# Design review: a minibinder against ABC-three component system middle component 6

The target's only tryptophan lay on a helix within the binding site, among tyrosines, aliphatic side chains and a few acidic residues. The target was ABC-three component system middle component 6 from Bacillota, possibly a single domain of it, and the binder was a helical miniprotein of 86 residues. Every structure here, and every gain, loss or tie, came from computation and was not measured.

Target sequence: MIINIDREPKYSLYYIGGIILELLNKNHKISIENLYKNVKVMIDENLHIDFLYYSLDWLYILSLIKVNENKVMLC

Starting binder: SKRRRRFRRRLRRIRRAARRERRRVRRSGSEEEEERLESGMTLFVRALRERLGSGPNAERAAAFGLSPEEKESALQELADEIEAEL

Predicted starting complex, target first:
């Protein structure tokens, strides 16, 4: 079940997803740990990791990314 | 199938969350929040449209219980809906 996001736009799944896609365009394969670090730097150091997972789930369902052994890649 | 129903449910939740978030930001009156949201939506639409004819989209359709055409149609509809919200 997707948890509703009811706060600032920087916690928007659209915005987080867009940032993820930009990072992957520059670095084709990124570990989840490094992706989270980069996303926090670009959005909010206090971003809870659950928002990253929600965004990745969105991108996976939409066939925009794939995940193998903790590495995220563009499809 | 169970996979197809689950995919459709998850997609509906994404669309609902997107509309809810758009309404929240519009009510906030914040130009900064609106710019950030629209930037993300624009990137999302671009990514979706770039992938519509891609091999990975077709290859993964079966994992969700869909034909390649069904998945492509679903992604096209989503892209259209997000774009209409801009």
């Amino acid at each position: 079940m997707i948890i509703n996001i009811d706060r600032e736009p920087k916690y928007s799944l659209y915005y987080i997803g867009g940032i993820i896609l930009e990072l992957l365009n520059k670095n084709h394969k990124i570990s989840i740990e490094n992706l989270y670090k980069n996303v926090k730097v670009m959005i909010d150091e206090n971003l809870h990791i659950d928002f990253l997972y929600y965004s990745l789930d969105w991108l996976y369902i939409l066939s925009l990314i794939k995940v193998n052994e903790n590495k995220v890649m563009l499809c | 199938s169970k996979r197809r129903r689950r995919f459709r449910r998850r997609l509906r939740r994404i669309r609902r969350a997107a509309r809810r978030e758009r309404r929240r930001v519009r009510r906030s009156g914040s130009e900064e929040e609106e710019e950030r949201l629209e930037s993300g939506m624009t990137l999302f639409v671009r990514a979706l449209r770039e992938r519509l004819g891609s091999g990975p989209n077709a290859e993964r359709a079966a994992a969700f219980g869909l034909s390649p055409e069904e998945k492509e149609s679903a992604l096209q509809e989503l892209a259209d809906e997000i774009e209409a919200e801009l």

Each candidate made one substitution in the incumbent, the best design up to that point, and replaced it only by ranking better.

## 1. Methionine 41 to leucine

Changing methionine 41 to leucine gave a candidate that ranked worse than the starting design. Met41, on the binder's second helix, had rested against target Tyr14. The leucine candidate could not be placed reliably, so a need for methionine's longer, flexible chain was only an inference.

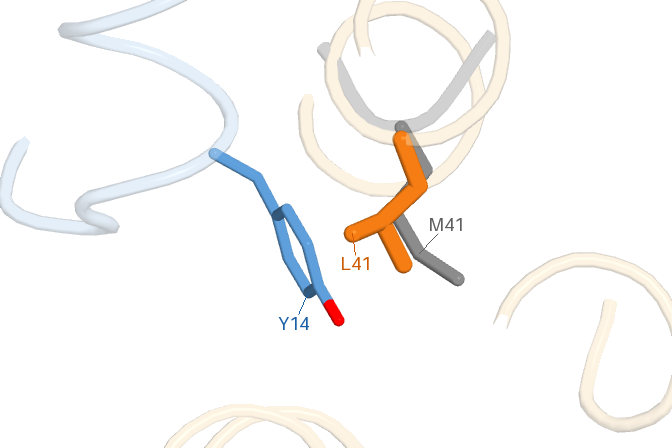
Methionine 41 to leucine near target Tyr14, overlaid on the earlier design's pose, with the old side chain gray, the new one orange and the target's residues blue. These views use one predicted model apiece and draw its polar contacts as dashes; the text follows the consensus of the predictions, so the two can differ.

## 2. Lysine 71 to glutamate

The substitution of lysine 71 to glutamate was predicted to be harmful. From the binder's fourth helix, Lys71 had made a hydrogen bond to target Ser63. Glutamate reverses the charge and cannot donate such a bond, which may have mattered, although the candidate's binding mode was too uncertain to show it.

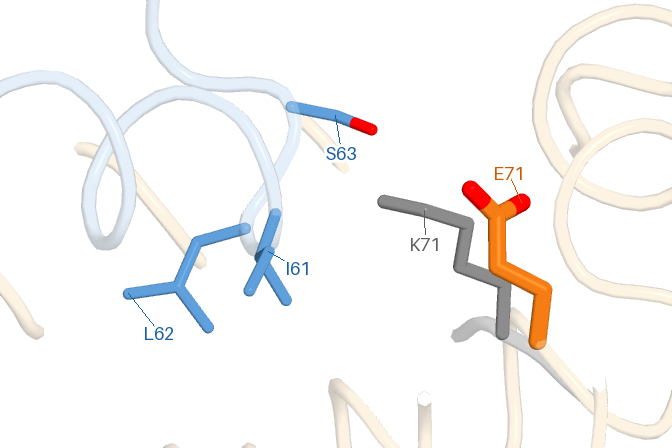
Lysine 71 to glutamate, with target Ile61, Leu62 and Ser63.

## 3. Isoleucine 14 to serine

Isoleucine 14 to serine left the ranking about level, and the starting design remained the incumbent. Both side chains touched target Trp58 from the first helix. Elsewhere, gains included a salt bridge from binder Arg13 to target Asp6, while losses included the contact between binder Leu37 and target Tyr14. These shifts may have offset each other.

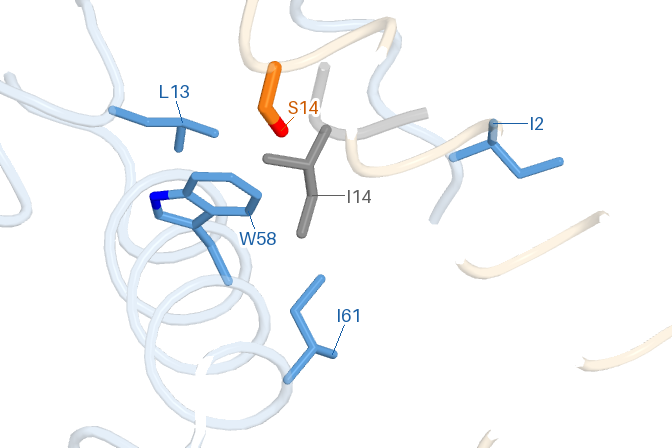
Isoleucine 14 to serine, with target Leu13, Trp58 and Ile61.

## 4. Isoleucine 14 to histidine

With isoleucine 14 changed to histidine, the candidate was superior by the score and became the incumbent. His14 kept the contact with target Trp58, reached Leu13 and Tyr54, and formed a hydrogen bond to Asp57. Binder Arg24 also met target Pro9. A flat ring bearing polar nitrogens plausibly suited this patch, where aromatic side chains adjoined an acid.

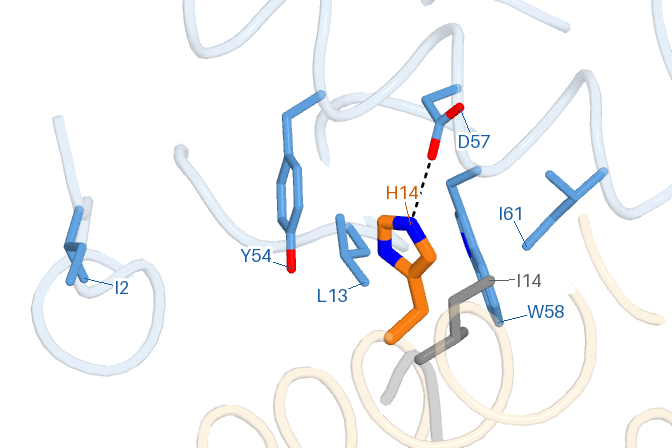
Isoleucine 14 to histidine, with target Leu13, Tyr54, Asp57 and Trp58.

## 5. Leucine 48 to phenylalanine

Leucine 48 to phenylalanine ranked far worse than the new incumbent. On the second helix, Leu48 had nestled against target Leu62 and Leu64. No dependable complex emerged with phenylalanine. Since both residues are hydrophobic, the ring's size or shape was the likelier difficulty.

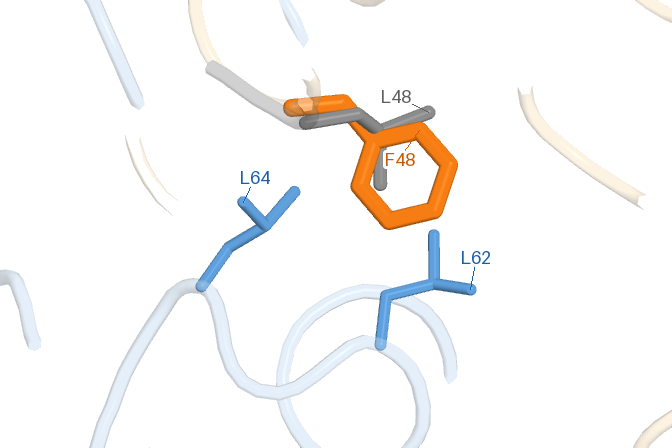
Leucine 48 to phenylalanine, with target Leu62 and Leu64.

## 6. Serine 39 to arginine

Changing serine 39 to arginine was predicted to be helpful, and it was carried forward with His14. The serine, on the second helix, had lacked a consistent partner, whereas arginine formed a salt bridge with target Glu22. Its length and positive charge apparently brought that acid within reach. Binder Leu11 also gained contact with target Ile61, and binder Glu21 a hydrogen bond to the backbone of target Leu13.

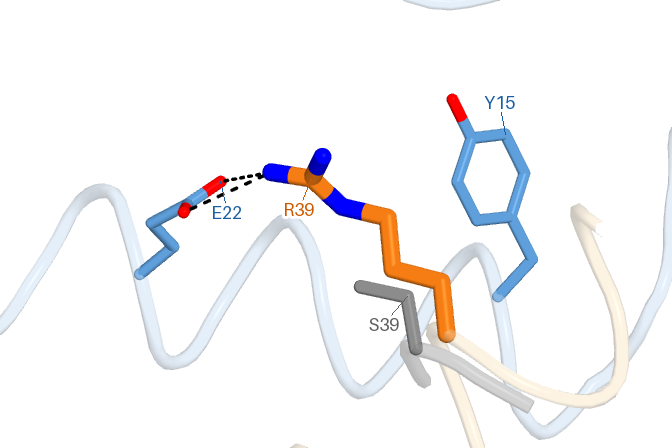
Serine 39 to arginine, with target Tyr15 and Glu22.

## 7. Phenylalanine 44 to leucine

The phenylalanine 44 to leucine candidate was inferior by the score. Phe44 had projected from the second helix into a hollow lined by target Tyr14, Gly17, Trp58, Leu59 and Leu62. Leucine retained only Tyr14 and Trp58, suggesting that it filled the hollow incompletely.

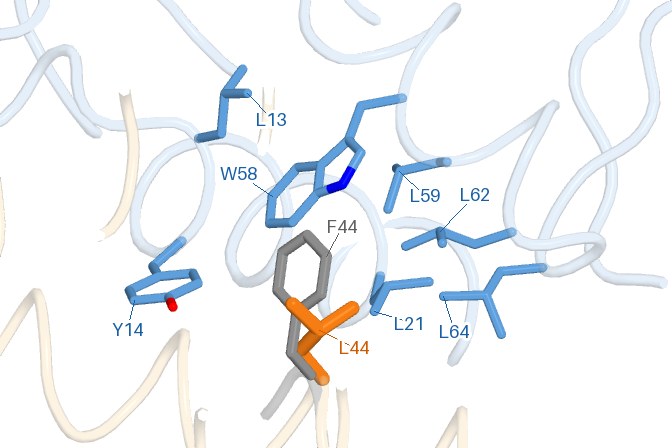
Phenylalanine 44 to leucine, with target Tyr14, Trp58, Leu59 and Leu62.

## 8. Glycine 40 to alanine

Glycine 40 to alanine ranked worse. The glycine, on the second helix, had only grazed target Tyr14 and Tyr15. Alanine made firmer contact with Tyr14, but binder Glu21 lost its bond to the backbone of target Leu13. Even a methyl group may have hindered the close approach of the helices.

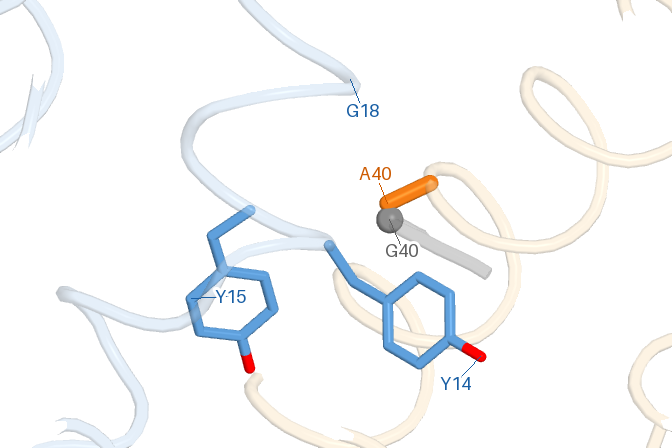
Glycine 40 to alanine, with target Tyr14, Tyr15 and Gly18.

## 9. Alanine 63 to glutamate

Alanine 63 to glutamate was predicted to be harmless but offered no clear gain, so it was not kept. Alanine had made no lasting contact from the third helix, while glutamate formed a hydrogen bond to target Tyr60. Such a bond can be worth little when water serves both partners equally well, one possible reason for the tie.

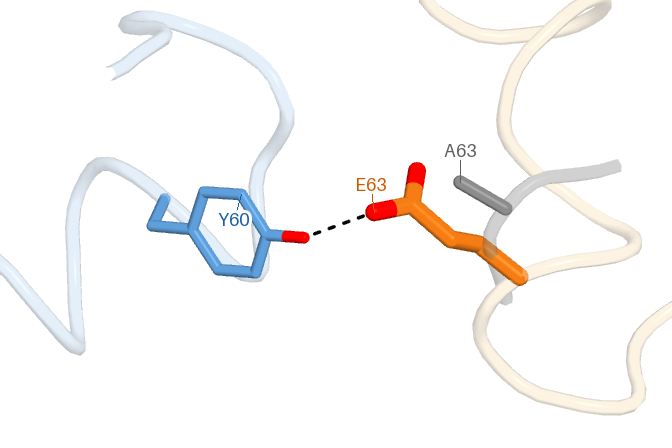
Alanine 63 to glutamate, with target Tyr60.

## 10. Glutamate 21 to leucine

Once glutamate 21 was changed to leucine, the design was far inferior by the score. From the first helix, Glu21 had made hydrogen bonds to target Ser12 and the backbone of Leu13. Leucine lay against target Asp6, Pro9 and Ser12, but its side chain cannot accept hydrogen bonds. Nonpolar contact seemed a poor replacement for that polar anchor.

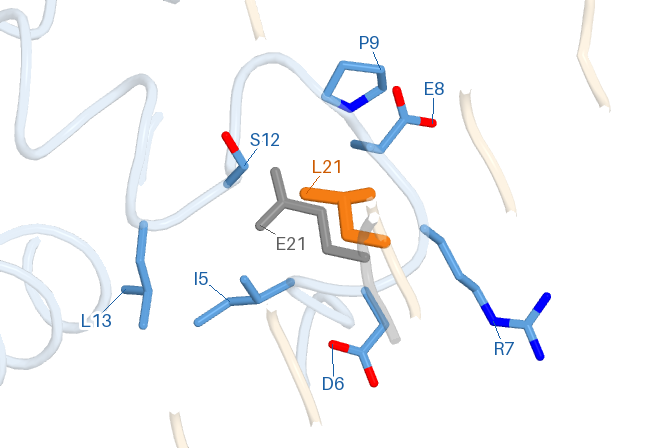
Glutamate 21 to leucine, with target Asp6, Pro9, Ser12 and Leu13.

## 11. Histidine 14 to valine

Histidine 14 to valine ranked far worse. Valine still touched target Trp58 but gave up Tyr54 and the hydrogen bond to Asp57, and binder Leu11, Phe64 and Lys71 lost contacts with target Ile61. Isoleucine and serine had also reached only Trp58, so histidine's advantage probably lay in its additional partners.

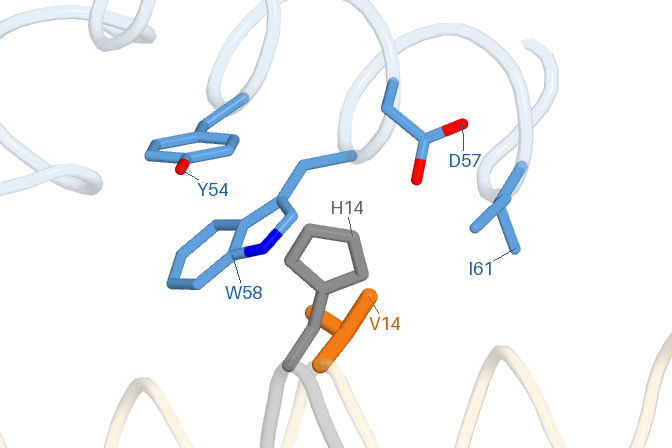
Histidine 14 to valine, with target Tyr54, Asp57, Trp58 and Ile61.

## 12. Phenylalanine 44 to methionine

The substitution of phenylalanine 44 to methionine was predicted to be harmful. Methionine preserved contact with target Tyr14, Gly17 and Leu59 but not with Trp58 or Leu62. Like leucine, it covered only part of the hollow, perhaps because it lacked the breadth of a ring.

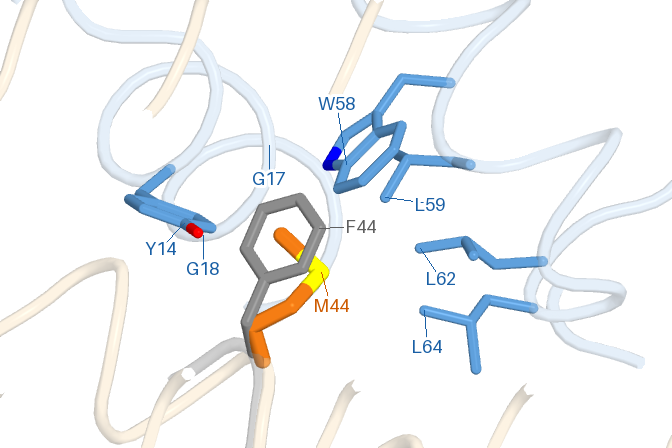
Phenylalanine 44 to methionine, with target Tyr14, Gly17, Trp58, Leu59 and Leu62.

## 13. Phenylalanine 44 to alanine

Changing phenylalanine 44 to alanine made the design far inferior by the score. Alanine merely brushed target Tyr14, Leu21 and Trp58. The penalty exceeded those for leucine and methionine, consistent with a hydrophobic hollow left largely empty.

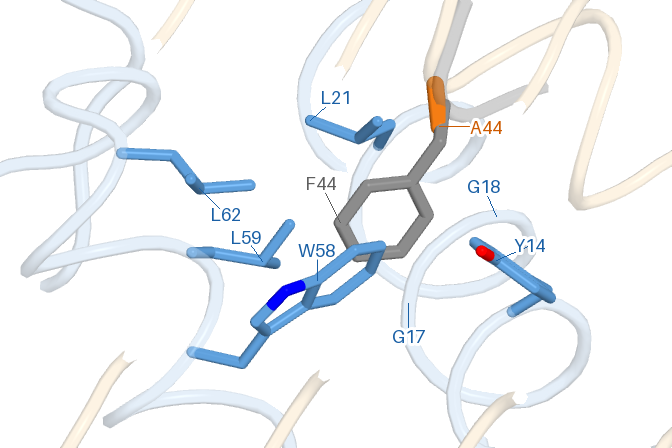
Phenylalanine 44 to alanine, with target Tyr14, Leu21, Trp58 and Leu62.

## 14. Leucine 43 to tyrosine

Leucine 43 to tyrosine was predicted to be very harmful. In the incumbent, this second-helix leucine lay over target Gly18, whereas tyrosine leaned against Glu22 instead. A glycine lets a neighbouring helix come close, and the large ring may not have fitted that narrow gap.

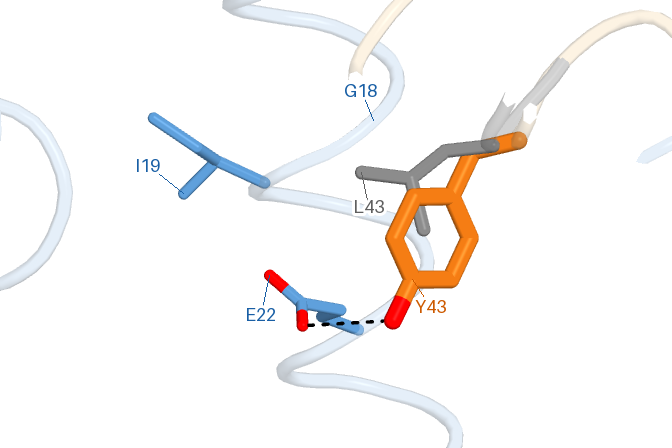
Leucine 43 to tyrosine, with target Gly18, Ile19 and Glu22.

## 15. Leucine 37 to glutamine

The leucine 37 to glutamine candidate ranked far worse. Leu37, on the second helix, had pressed against target Tyr14, while glutamine only skimmed Ser12 and Tyr15. The bond from binder Glu21 to the backbone of target Leu13 also disappeared. The polar amide was probably a poorer cover for the tyrosine ring.

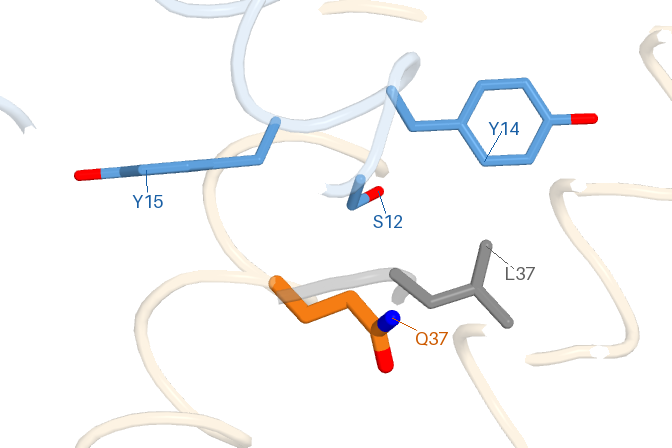
Leucine 37 to glutamine, with target Ser12, Tyr14 and Tyr15.

## 16. Alanine 18 to isoleucine

Alanine 18 to isoleucine proved far inferior by the score. The first-helix alanine had fitted against both target Tyr14 and Trp58, and isoleucine kept only Tyr14. Along the same helix, Leu11 left target Ile61, His14 lost its bond to target Asp57, and Glu21 lost its bond to target Leu13. The branched side chain may have wedged the helix away.

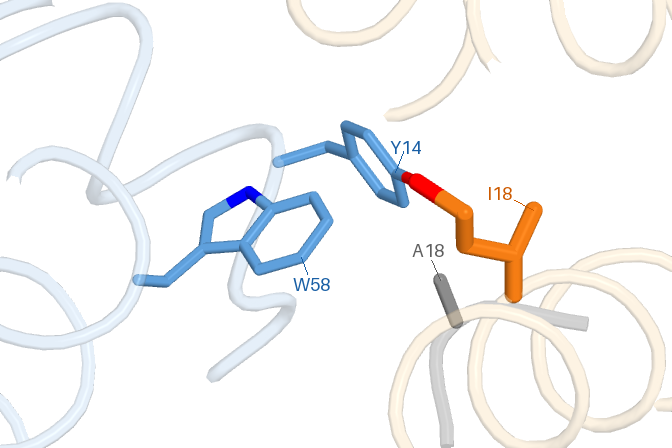
Alanine 18 to isoleucine, with target Tyr14 and Trp58.

## 17. Phenylalanine 44 to aspartate

Phenylalanine 44 to aspartate was predicted to be severely harmful. The candidate had no trustworthy placement on the target, so its contacts could not be read. Losing the ring and presenting a charge to the hollow around target Trp58 and Leu59 would both be expected to weaken binding.

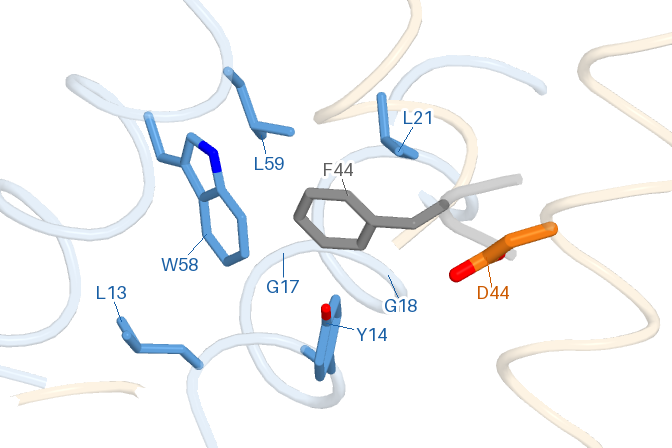
Phenylalanine 44 to aspartate, overlaid on the earlier design's pose, with target Tyr14, Gly17, Trp58 and Leu59.

## 18. Phenylalanine 7 to leucine

With phenylalanine 7 changed to leucine, the design ranked far worse. Phe7, early in the first helix, had covered target Ile61, while leucine found no stable partner, possibly for lack of reach. Binder Leu48 also lost target Leu62, and new contacts between binder Arg51 and target Ser63 evidently did not compensate.

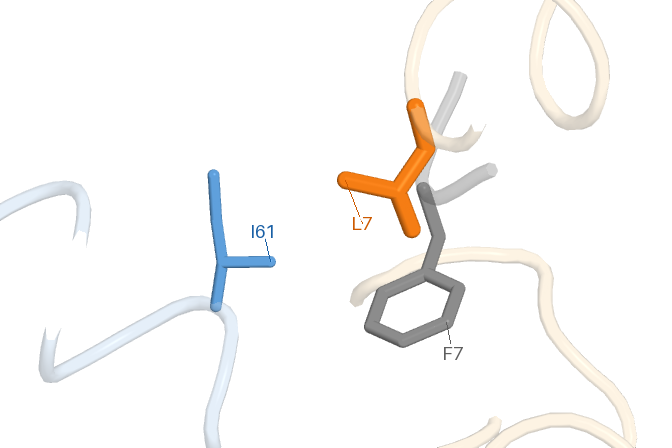
Phenylalanine 7 to leucine, with target Ile61.

## 19. Leucine 43 to alanine

Leucine 43 to alanine ranked better, and the candidate became the incumbent. Alanine sat against target Gly18 just as leucine had, so the contacts alone did not explain the gain. Taken with the tyrosine result, it suggested that a small side chain fitted best opposite this glycine.

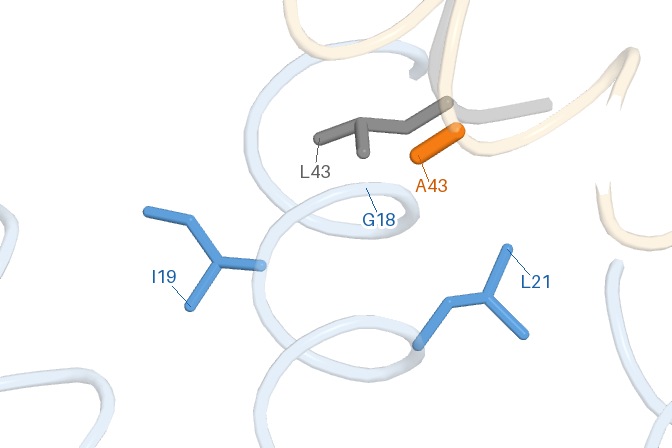
Leucine 43 to alanine, with target Gly18, Ile19 and Leu21.

## The resulting design

The best design, candidate 19, combined isoleucine 14 to histidine, serine 39 to arginine and leucine 43 to alanine. It ranked far better than the start, and its interface was predicted with confidence.

Final binder: SKRRRRFRRRLRRHRRAARRERRRVRRSGSEEEEERLERGMTAFVRALRERLGSGPNAERAAAFGLSPEEKESALQELADEIEAEL

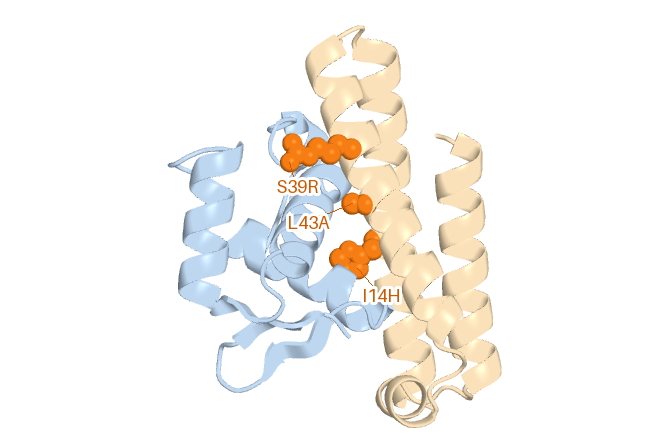
The whole final complex, with the target pale blue, the binder pale orange and the side chains that differ from the start as orange spheres.

## What the target wanted from a binder

The predictions favored a hydrophobic core built on binder Phe44, in the hollow around target Tyr14, Trp58 and Leu62. Around it they preferred binder Leu37 and Met41 against target Tyr14, Leu48 against target Leu62 and Leu64, and Phe7 against target Ile61. Shape appeared to matter, since even hydrophobic replacements at positions 7, 41, 44 and 48 ranked lower.

Among polar side chains, they favored binder His14 beside target Tyr54, Asp57 and Trp58, Glu21 at target Ser12 and the adjoining backbone, Arg39 opposite target Glu22, and Lys71 at target Ser63. An extra hydrogen bond from binder position 63 made no clear difference.

Where the helices came close, the predictions favored small residues: binder Ala18, Gly40 and Ala43. They argued against adding bulk at those positions or at 48, shrinking or charging position 44, placing a polar amide at 37, reversing the charge at 71, and exchanging the hydrogen bonds at 14 and 21 for purely nonpolar contact.